Our target is a bacterial protein annotated as an antitoxin Xre/MbcA/ParS-like toxin-binding domain-containing protein, and this sequence may be just one domain of it: MKVTCAKICKLDRRRSVVTAVSRKLDKTNRRALARMTTKVFQYWKLTNSNQLAMLGLSNASHSTLLRYRHGAPMASNRDLLERAGHILSIHKSLRLIFPQDRDLAYAWMTQRNQAFHGKSPVEVISEWGFTGLLMIRTYLDRCRQH

We start from this 68-residue helical minibinder: SREDIRRVARELTENPRITVGELKRKFADAGFSEDMLYRIGREKAEVLLAAPPGASMEEIFEEVVARL

Modelled complex:
């Protein structure tokens, strides 16, 4: 089904931040979130520093990242869970945009892009933090409206 | 208030790693819900994406305020 820009604006009528954690996730779901998110980081071939930046963690938090790779539950705080939700949504959007070329979908995150003034999406997130993550998510949401 | 929205938008630029929980604590007197803080961040991201190259951050903040 083809969705026009006008129809997408209606769908965005203050949609509850459902990817936000207006509800508290249980530990089992937070483990799944950690495994899925770190798996996506592997698909995108991110450095450890980039992975920490994606989650809003300091470079001193490498051990936390290692625990998430091994299935430790993500900490129960809204910012971390929101970031993880946006990361998974970005992954889903890229797979929908490039349905027959997963390598292109995964490479997109590290390729320089004129829409971001020559920066890659990863560079945007590293530079702008949480706002950068929202910029990438918003950009892809607009692309899917076509 | 508009000034409070501007303060949050500025903080998001000056402290890119700030969390929403930290924002809520830092700007507690403004009384924003977490949902409103996320909305401010989202509007800022949309304004940044639409902004021409070279737009000042003050122009960005004013547009964020105008959209809210």
């Amino acid at each position: 089904m083809k969705v026009t820009c006008a129809k997408i604006c209606k769908l965005d009528r203050r949609r509850s931040v459902v990817t936000a954690v207006s509800r508290k996730l249980d530990k089992t779901n937070r483990r799944a979130l950690a495994r899925m998110t770190t798996k996506v980081f592997q698909y995108w071939k991110l450095t450890n520093s980039n992975q920490l930046a994606m989650l809003g963690l300091s470079n001193a938090s490498h051990s936390t990242l290692l625990r998430y790779r091994h299935g430790a539950p993500m900490a129960s705080n809204r910012d971390l869970l929101e970031r993880a939700g946006h990361i998974l949504s970005i992954h889903k959007s890229l797979r929908l945009i490039f349905p027959q070329d997963r390598d292109l979908a995964y490479a997109w995150m590290t390729q320089r892009n004129q829409a971001f003034h020559g920066k890659s999406p990863v560079e945007v997130i590293s530079e702008w933090g949480f706002t950068g993550l929202l910029m990438i998510r918003t950009y892809l949401d607009r692309c899917r409206q076509h | 208030s508009r000034e409070d929205i501007r303060r949050v938008a500025r903080e998001l630029t000056e402290n890119p790693r700030i969390t929403v929980g930290e924002l809520k604590r830092k700007f507690a007197d403004a009384g924003f819900s977490e949902d409103m803080l996320y909305r401010i961040g989202r509007e800022k991201a949309e304004v940044l994406l639409a902004a021409p190259p070279g737009a000042s951050m003050e122009e960005i903040f004013e547009e964020v305020v105008a959209r809210l």

The site is mostly helical. The target offers a largely nonpolar surface made of W128, F130, L134, M135 and Y139, along with the charged R78, D79, E82, E127 and R142. The binder lays its third helix across this surface, with further contacts from its other helices and its loops. Every structure and outcome here is a computed prediction, and none has been checked by experiment.

We change the binder step by step, comparing each variant with the best design so far. The first step is L12->I + R17->A. L12, in the first helix, only grazes the target's T131, while R17, in the following loop, rests on the target's A53. The pair comes out behind in the prediction, and the binder has no reliable placement. Losing the long arginine may cost a contact, or the branched isoleucine may disturb its helix; we cannot separate the two.

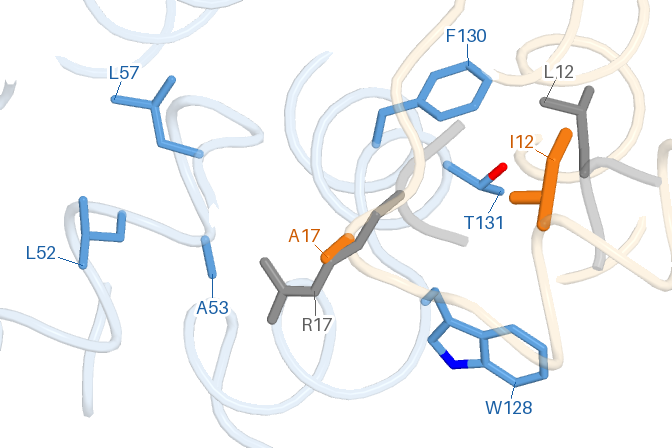
L12->I + R17->A near the target's A53 and T131, with old side chains in gray, new ones in orange and target residues in blue. Here and below, any dashes link polar atoms that lie close in one sampled model; the description keeps to bonds found in a majority of the models.

Next is L49->F, on the third helix, where leucine nestles among the target's F116, M135, T138 and Y139. This swap is predicted to diminish binding, and the docking becomes uncertain. Phenylalanine is also hydrophobic, but its rigid ring probably suits this pocket less well than leucine's shape does.

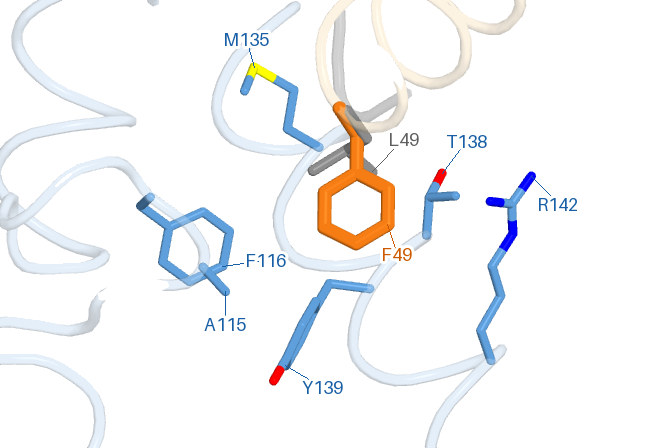
L49->F among the target's F116, M135, T138 and Y139.

On the same helix we try Y38->R + A45->Q. The tyrosine lies against the target's R78, E82 and F130, and the alanine against its L134 and M135. The variant falls behind in the prediction, with no dependable pose. Either swap could be responsible: one removes an aromatic ring, and the other brings a larger polar group to a nonpolar spot.

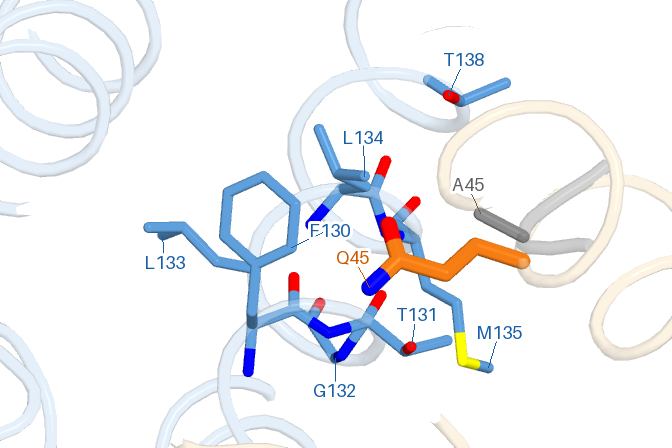
A45->Q near the target's L134 and M135, with the variant laid onto the earlier design's pose.

Now take V20->Q + A45->E. V20, in the second helix, touches the target's F130, and A45 again starts against L134 and M135. Predicted binding diminishes, and no clear arrangement emerges. Both swaps put larger, polar side chains against nonpolar ones, a plausible cost, though we cannot divide the blame.

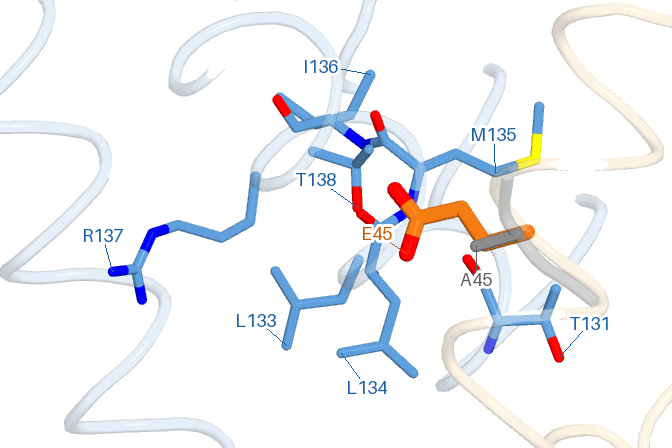
A45->E beside the target's L134 and M135, with the variant overlaid on the earlier pose.

A45->I changes only that alanine facing the target's L134 and M135. It comes out behind in the prediction, without a trustworthy pose. Since isoleucine is nonpolar, the likely problem is size: the helix seems to sit too close to the target for a bigger side chain.

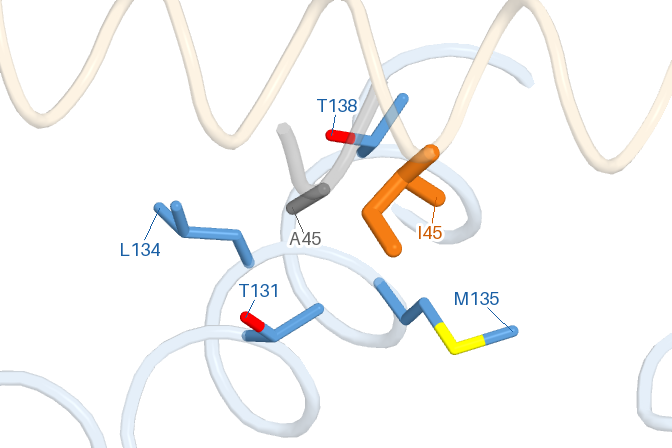
A45->I beside the target's T131, L134, M135 and T138.

Y38->K replaces the tyrosine spanning the target's R78, E82 and F130. The swap is predicted to diminish binding, and the binder's position is left unresolved. Lysine could in principle pair with E82, but a thin, flexible chain probably cannot replace the broad surface of a ring.

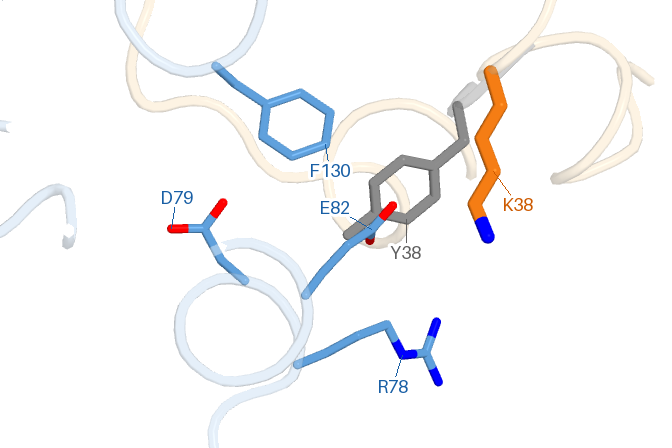
Y38->K near the target's R78, D79, E82 and F130.

With V20->A we shorten the side chain that meets the target's F130. The prediction puts this behind and offers no firm docking. Valine's compact nonpolar bulk may help cover F130, or support the binder's own fold.

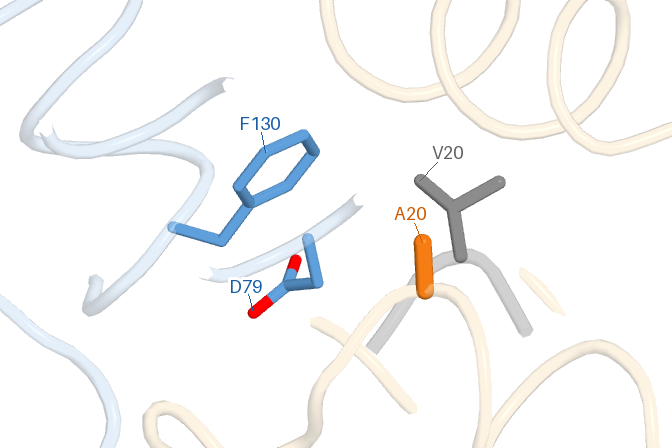
V20->A near the target's D79 and F130.

E46->K reverses a charge on the third helix, where glutamate rests on the target's T138. The prediction is about level, so we keep the glutamate. Lysine only brushes the target's T138 and R142, which suggests a peripheral position with some freedom.

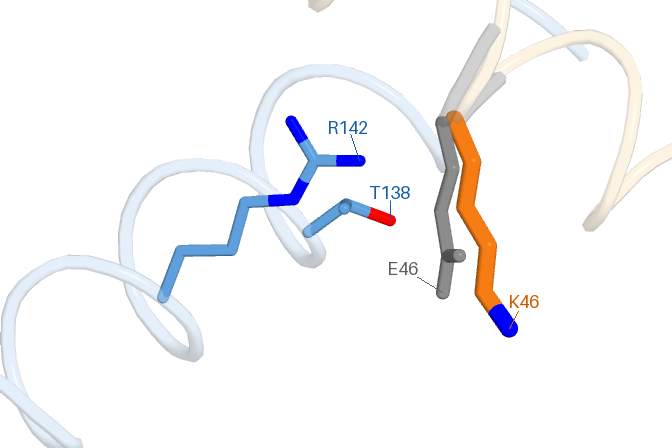
E46->K beside the target's T138 and R142.

Then comes L12->Q + Y38->V, changing the leucine that skims the target's T131 and the tyrosine on its R78, E82 and F130. Together they are predicted to diminish binding, and no convincing complex forms. Valine lacks tyrosine's reach, but a polar residue at position 12 could also unsettle the binder.

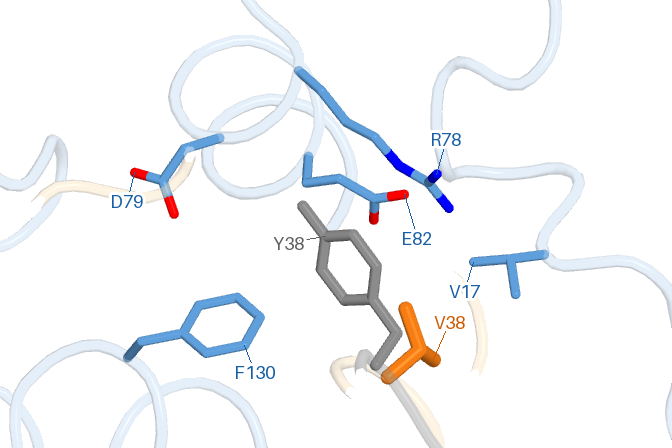
Y38->V near the target's R78, E82 and F130, with the variant placed on the earlier pose.

In D35->G + L48->M, both on the third helix, the aspartate starts in a salt bridge with the target's R78, and the leucine against its M135. Predicted binding hardly changes, and neither swap is kept. Glycine makes no lasting contact, while methionine touches the target's W128 as well as M135. The bridge may be dispensable, or a loss and a gain may cancel.

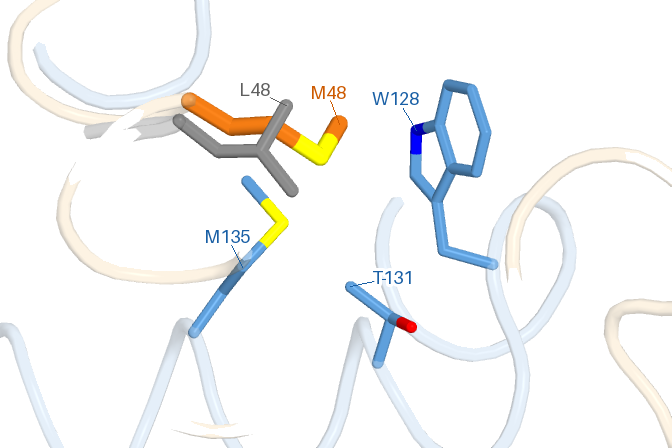
L48->M near the target's W128, T131 and M135.

K44->Q, also on the third helix, replaces a lysine lying against the target's T131. This one comes out ahead in the prediction and becomes the best design so far. Glutamine touches the same threonine, so the contacts do not explain the gain. Perhaps a neutral amide is easier to tuck into the interface than a charge.

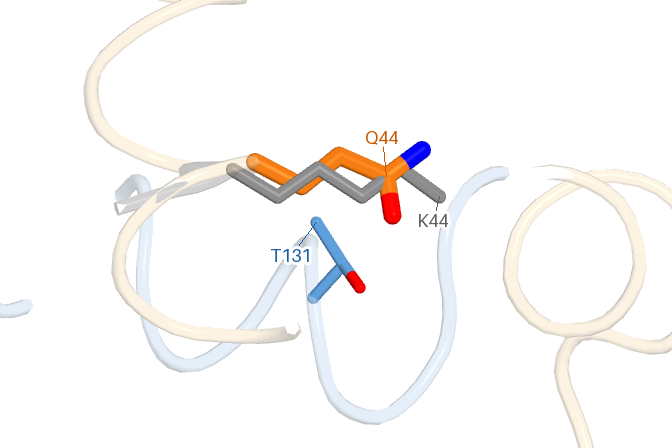
K44->Q beside the target's T131.

With Q44 in place we try G41->A, one turn earlier, where glycine makes only glancing contact with the target's T131 and L134. The swap is predicted to boost binding greatly, and we carry it forward. The new methyl group sits against the target's F130. It probably fills a small gap, and alanine also favors a helix more than glycine does.

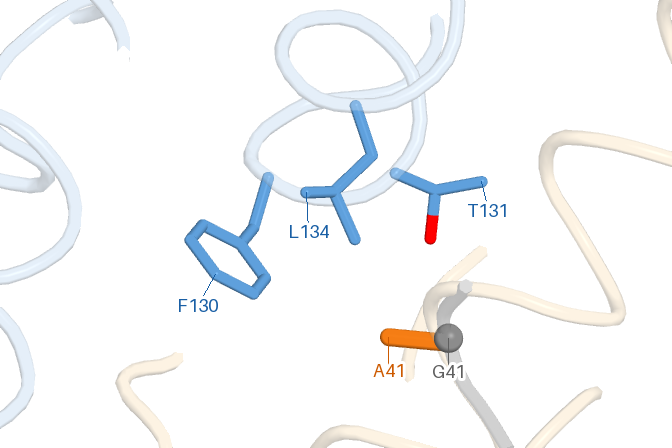
G41->A near the target's F130, T131 and L134.

T13->R changes a first-helix threonine resting on the target's W128. The prediction stays about even, so T13 remains. Arginine keeps the W128 contact and forms a salt bridge with the target's E127. An exposed charge pair may gain little, since water already satisfies both partners.

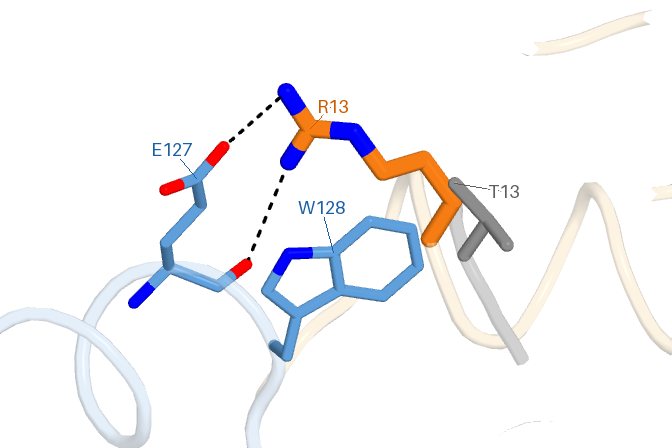
T13->R beside the target's E127 and W128.

Next we try Y38->F + L49->Q. The tyrosine, besides touching the target's R78, E82 and F130, now hydrogen-bonds to the backbone of its D79. The leucine sits among the target's F116, M135, T138 and Y139. The variant comes out far behind in the prediction, with no credible pose. One swap removes a hydroxyl and the other makes a pocket-filling residue polar; either or both could matter.

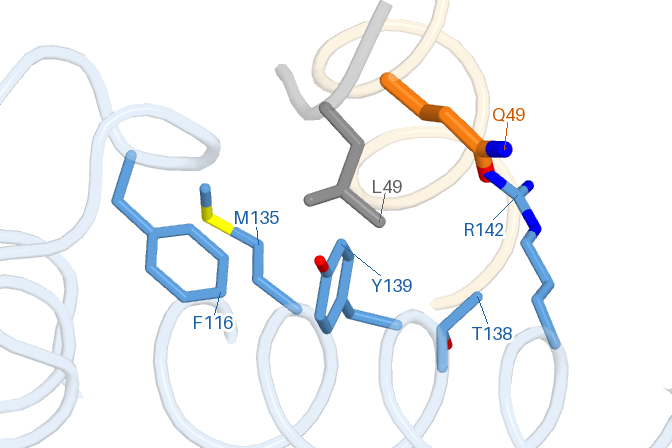
L49->Q among the target's F116, M135, T138 and Y139, with the variant laid onto the earlier pose.

I18->V trims a loop residue that is only just in contact with the target's R83. Predicted binding is essentially unchanged, and we keep isoleucine. The variant has a backbone hydrogen bond to R83, which needs no particular side chain and brings no evident benefit.

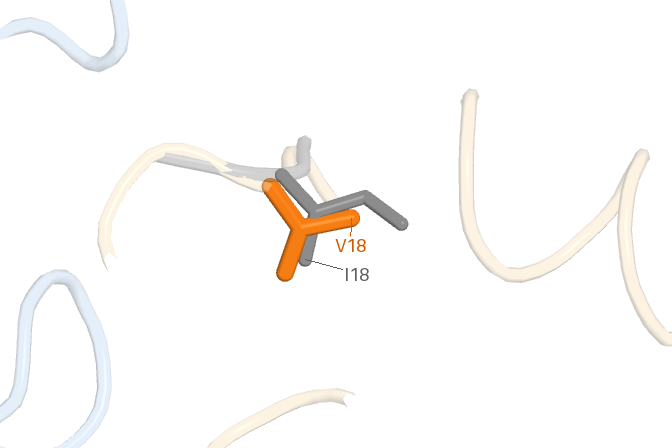
I18->V, with no target residue close enough to be drawn.

Now consider T13->R + M57->L. The threonine in the first helix and the methionine in the fourth both touch the target's W128. The pair is predicted to boost binding, and both join the best design so far. R13 again bridges to the target's E127, and both new residues touch W128, as the binder's Q44 and I60 now do too. The binder's R17 gains a hydrogen bond to the target's S49, while the binder's L49 loses the target's F116.

Since T13->R alone made little difference, the gain points to M57->L, by itself or together with the arginine. The less flexible leucine may help the binder close around the tryptophan.

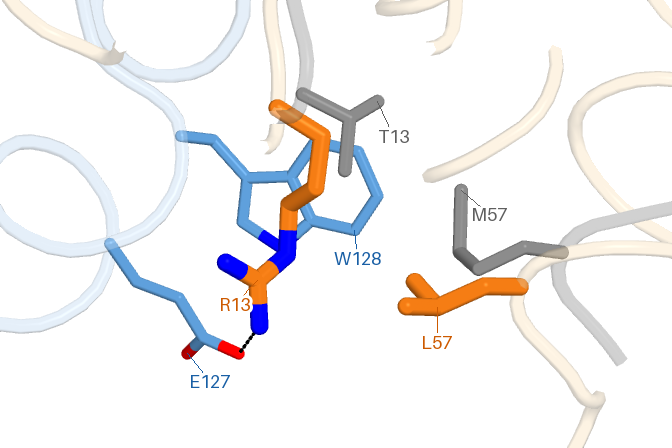
T13->R + M57->L near the target's E127 and W128.

From this design we try A45->R, at the alanine against the target's L134 and M135. Predicted binding diminishes sharply, and the binder finds no settled position. Every replacement tried here is larger than alanine, so crowding is the likely common cause, with a buried charge perhaps adding to it.

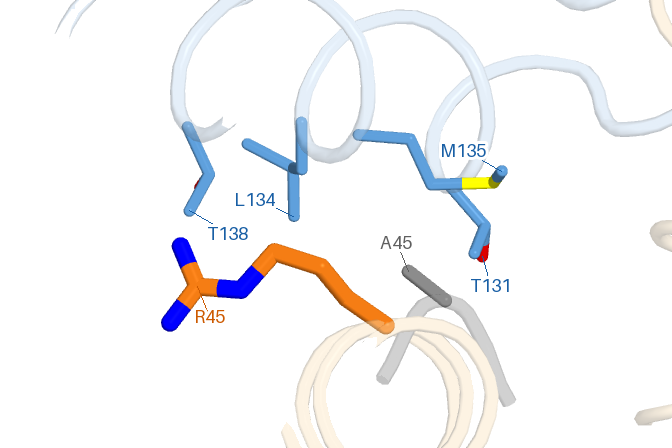
A45->R beside the target's T131, L134, M135 and T138.

E34->S + E46->D changes two third-helix glutamates, which at this point form salt bridges with the target's R78 and R142, respectively. The result lands far behind in the prediction, and the pose shifts. D46 still pairs with R142, but S34 has no stable partner. The binder's R17 loses hydrogen bonds to the target's S49 and N59. New contacts, from the binder's V20 to the target's D79 and F130 and from its Y38 to the target's E82, apparently do not compensate. The lost R78 bridge is a reasonable suspect, but neither swap is tested alone.

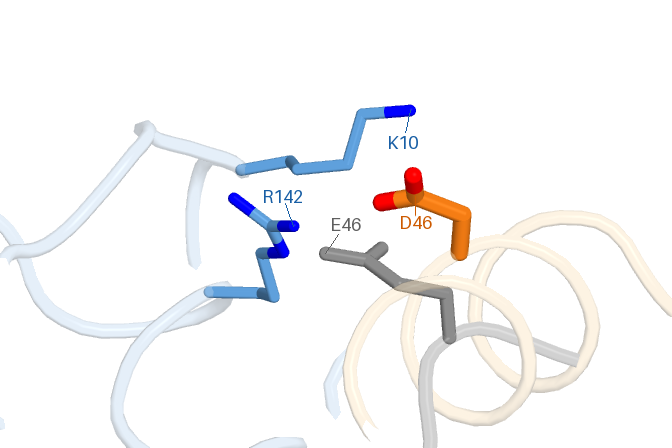
E46->D with the target's K10 and R142, and the old binder laid onto the new pose.

Y38->T replaces the tyrosine that lies on the target's R78, E82 and F130 and hydrogen-bonds to its D79 backbone. The swap is predicted to diminish binding greatly. Threonine holds no consistent contact with the target. The binder's V20 picks up the target's D79 and F130, but its R17 loses a hydrogen bond to the target's S49, and its I60 leaves the target's W128. A hydroxyl on so short a side chain probably cannot stand in for tyrosine's ring and reach.

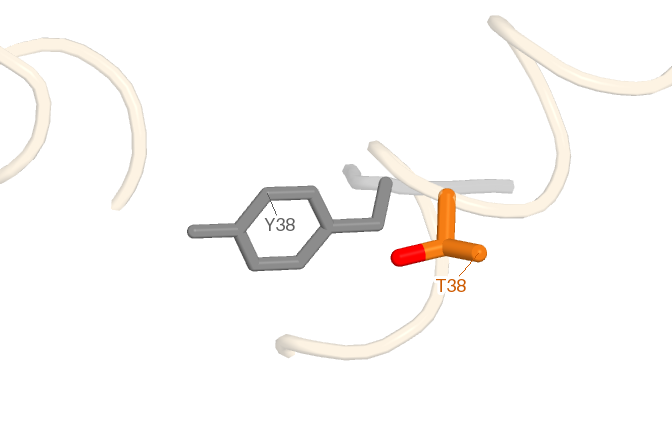
Y38->T with the old binder laid onto the new pose, and no target residue near enough to be drawn.

The best design overall carries T13->R + G41->A + K44->Q + M57->L. It comes out far ahead of the start in the prediction, with a confidently modelled interface: SREDIRRVARELRENPRITVGELKRKFADAGFSEDMLYRIAREQAEVLLAAPPGASLEEIFEEVVARL

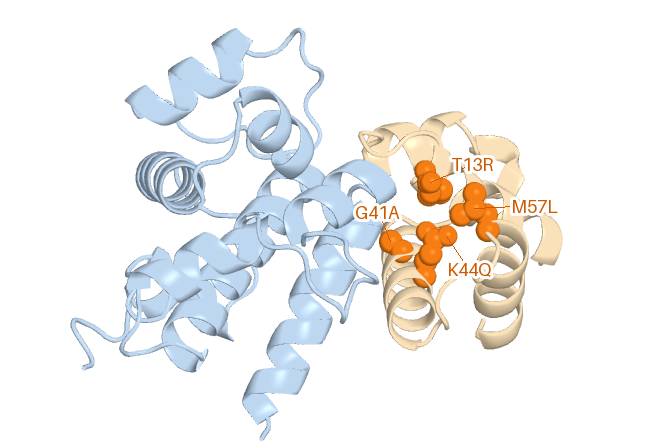
The whole final complex, with the target in pale blue, the binder in pale orange and the side chains that differ from the start as orange spheres.

So what does this target want? The predictions favor a closely fitted third helix on the binder: tyrosine at 38 across the target's R78, E82 and F130, alanine at 41 against F130, and alanine at 45 against L134 and M135. They favor neutral glutamine at 44, which ends up hydrogen-bonded to the target's T131, and leucine at 49 among its M135, T138 and Y139.

Around that helix, they favor valine at 20, and R13 with the binder's L57, joining L48 and I60 around the target's W128. The binder's R17, hydrogen-bonded to the target's S49 and N59, and its E34, paired with the target's R78, look worth keeping, though neither is tested alone. Binder positions 18 and 46, and perhaps 35, appear more forgiving, and an extra salt bridge alone promises little. The predictions argue against glycine at 41, anything larger than alanine at 45, phenylalanine at 49, and giving up the tyrosine at 38.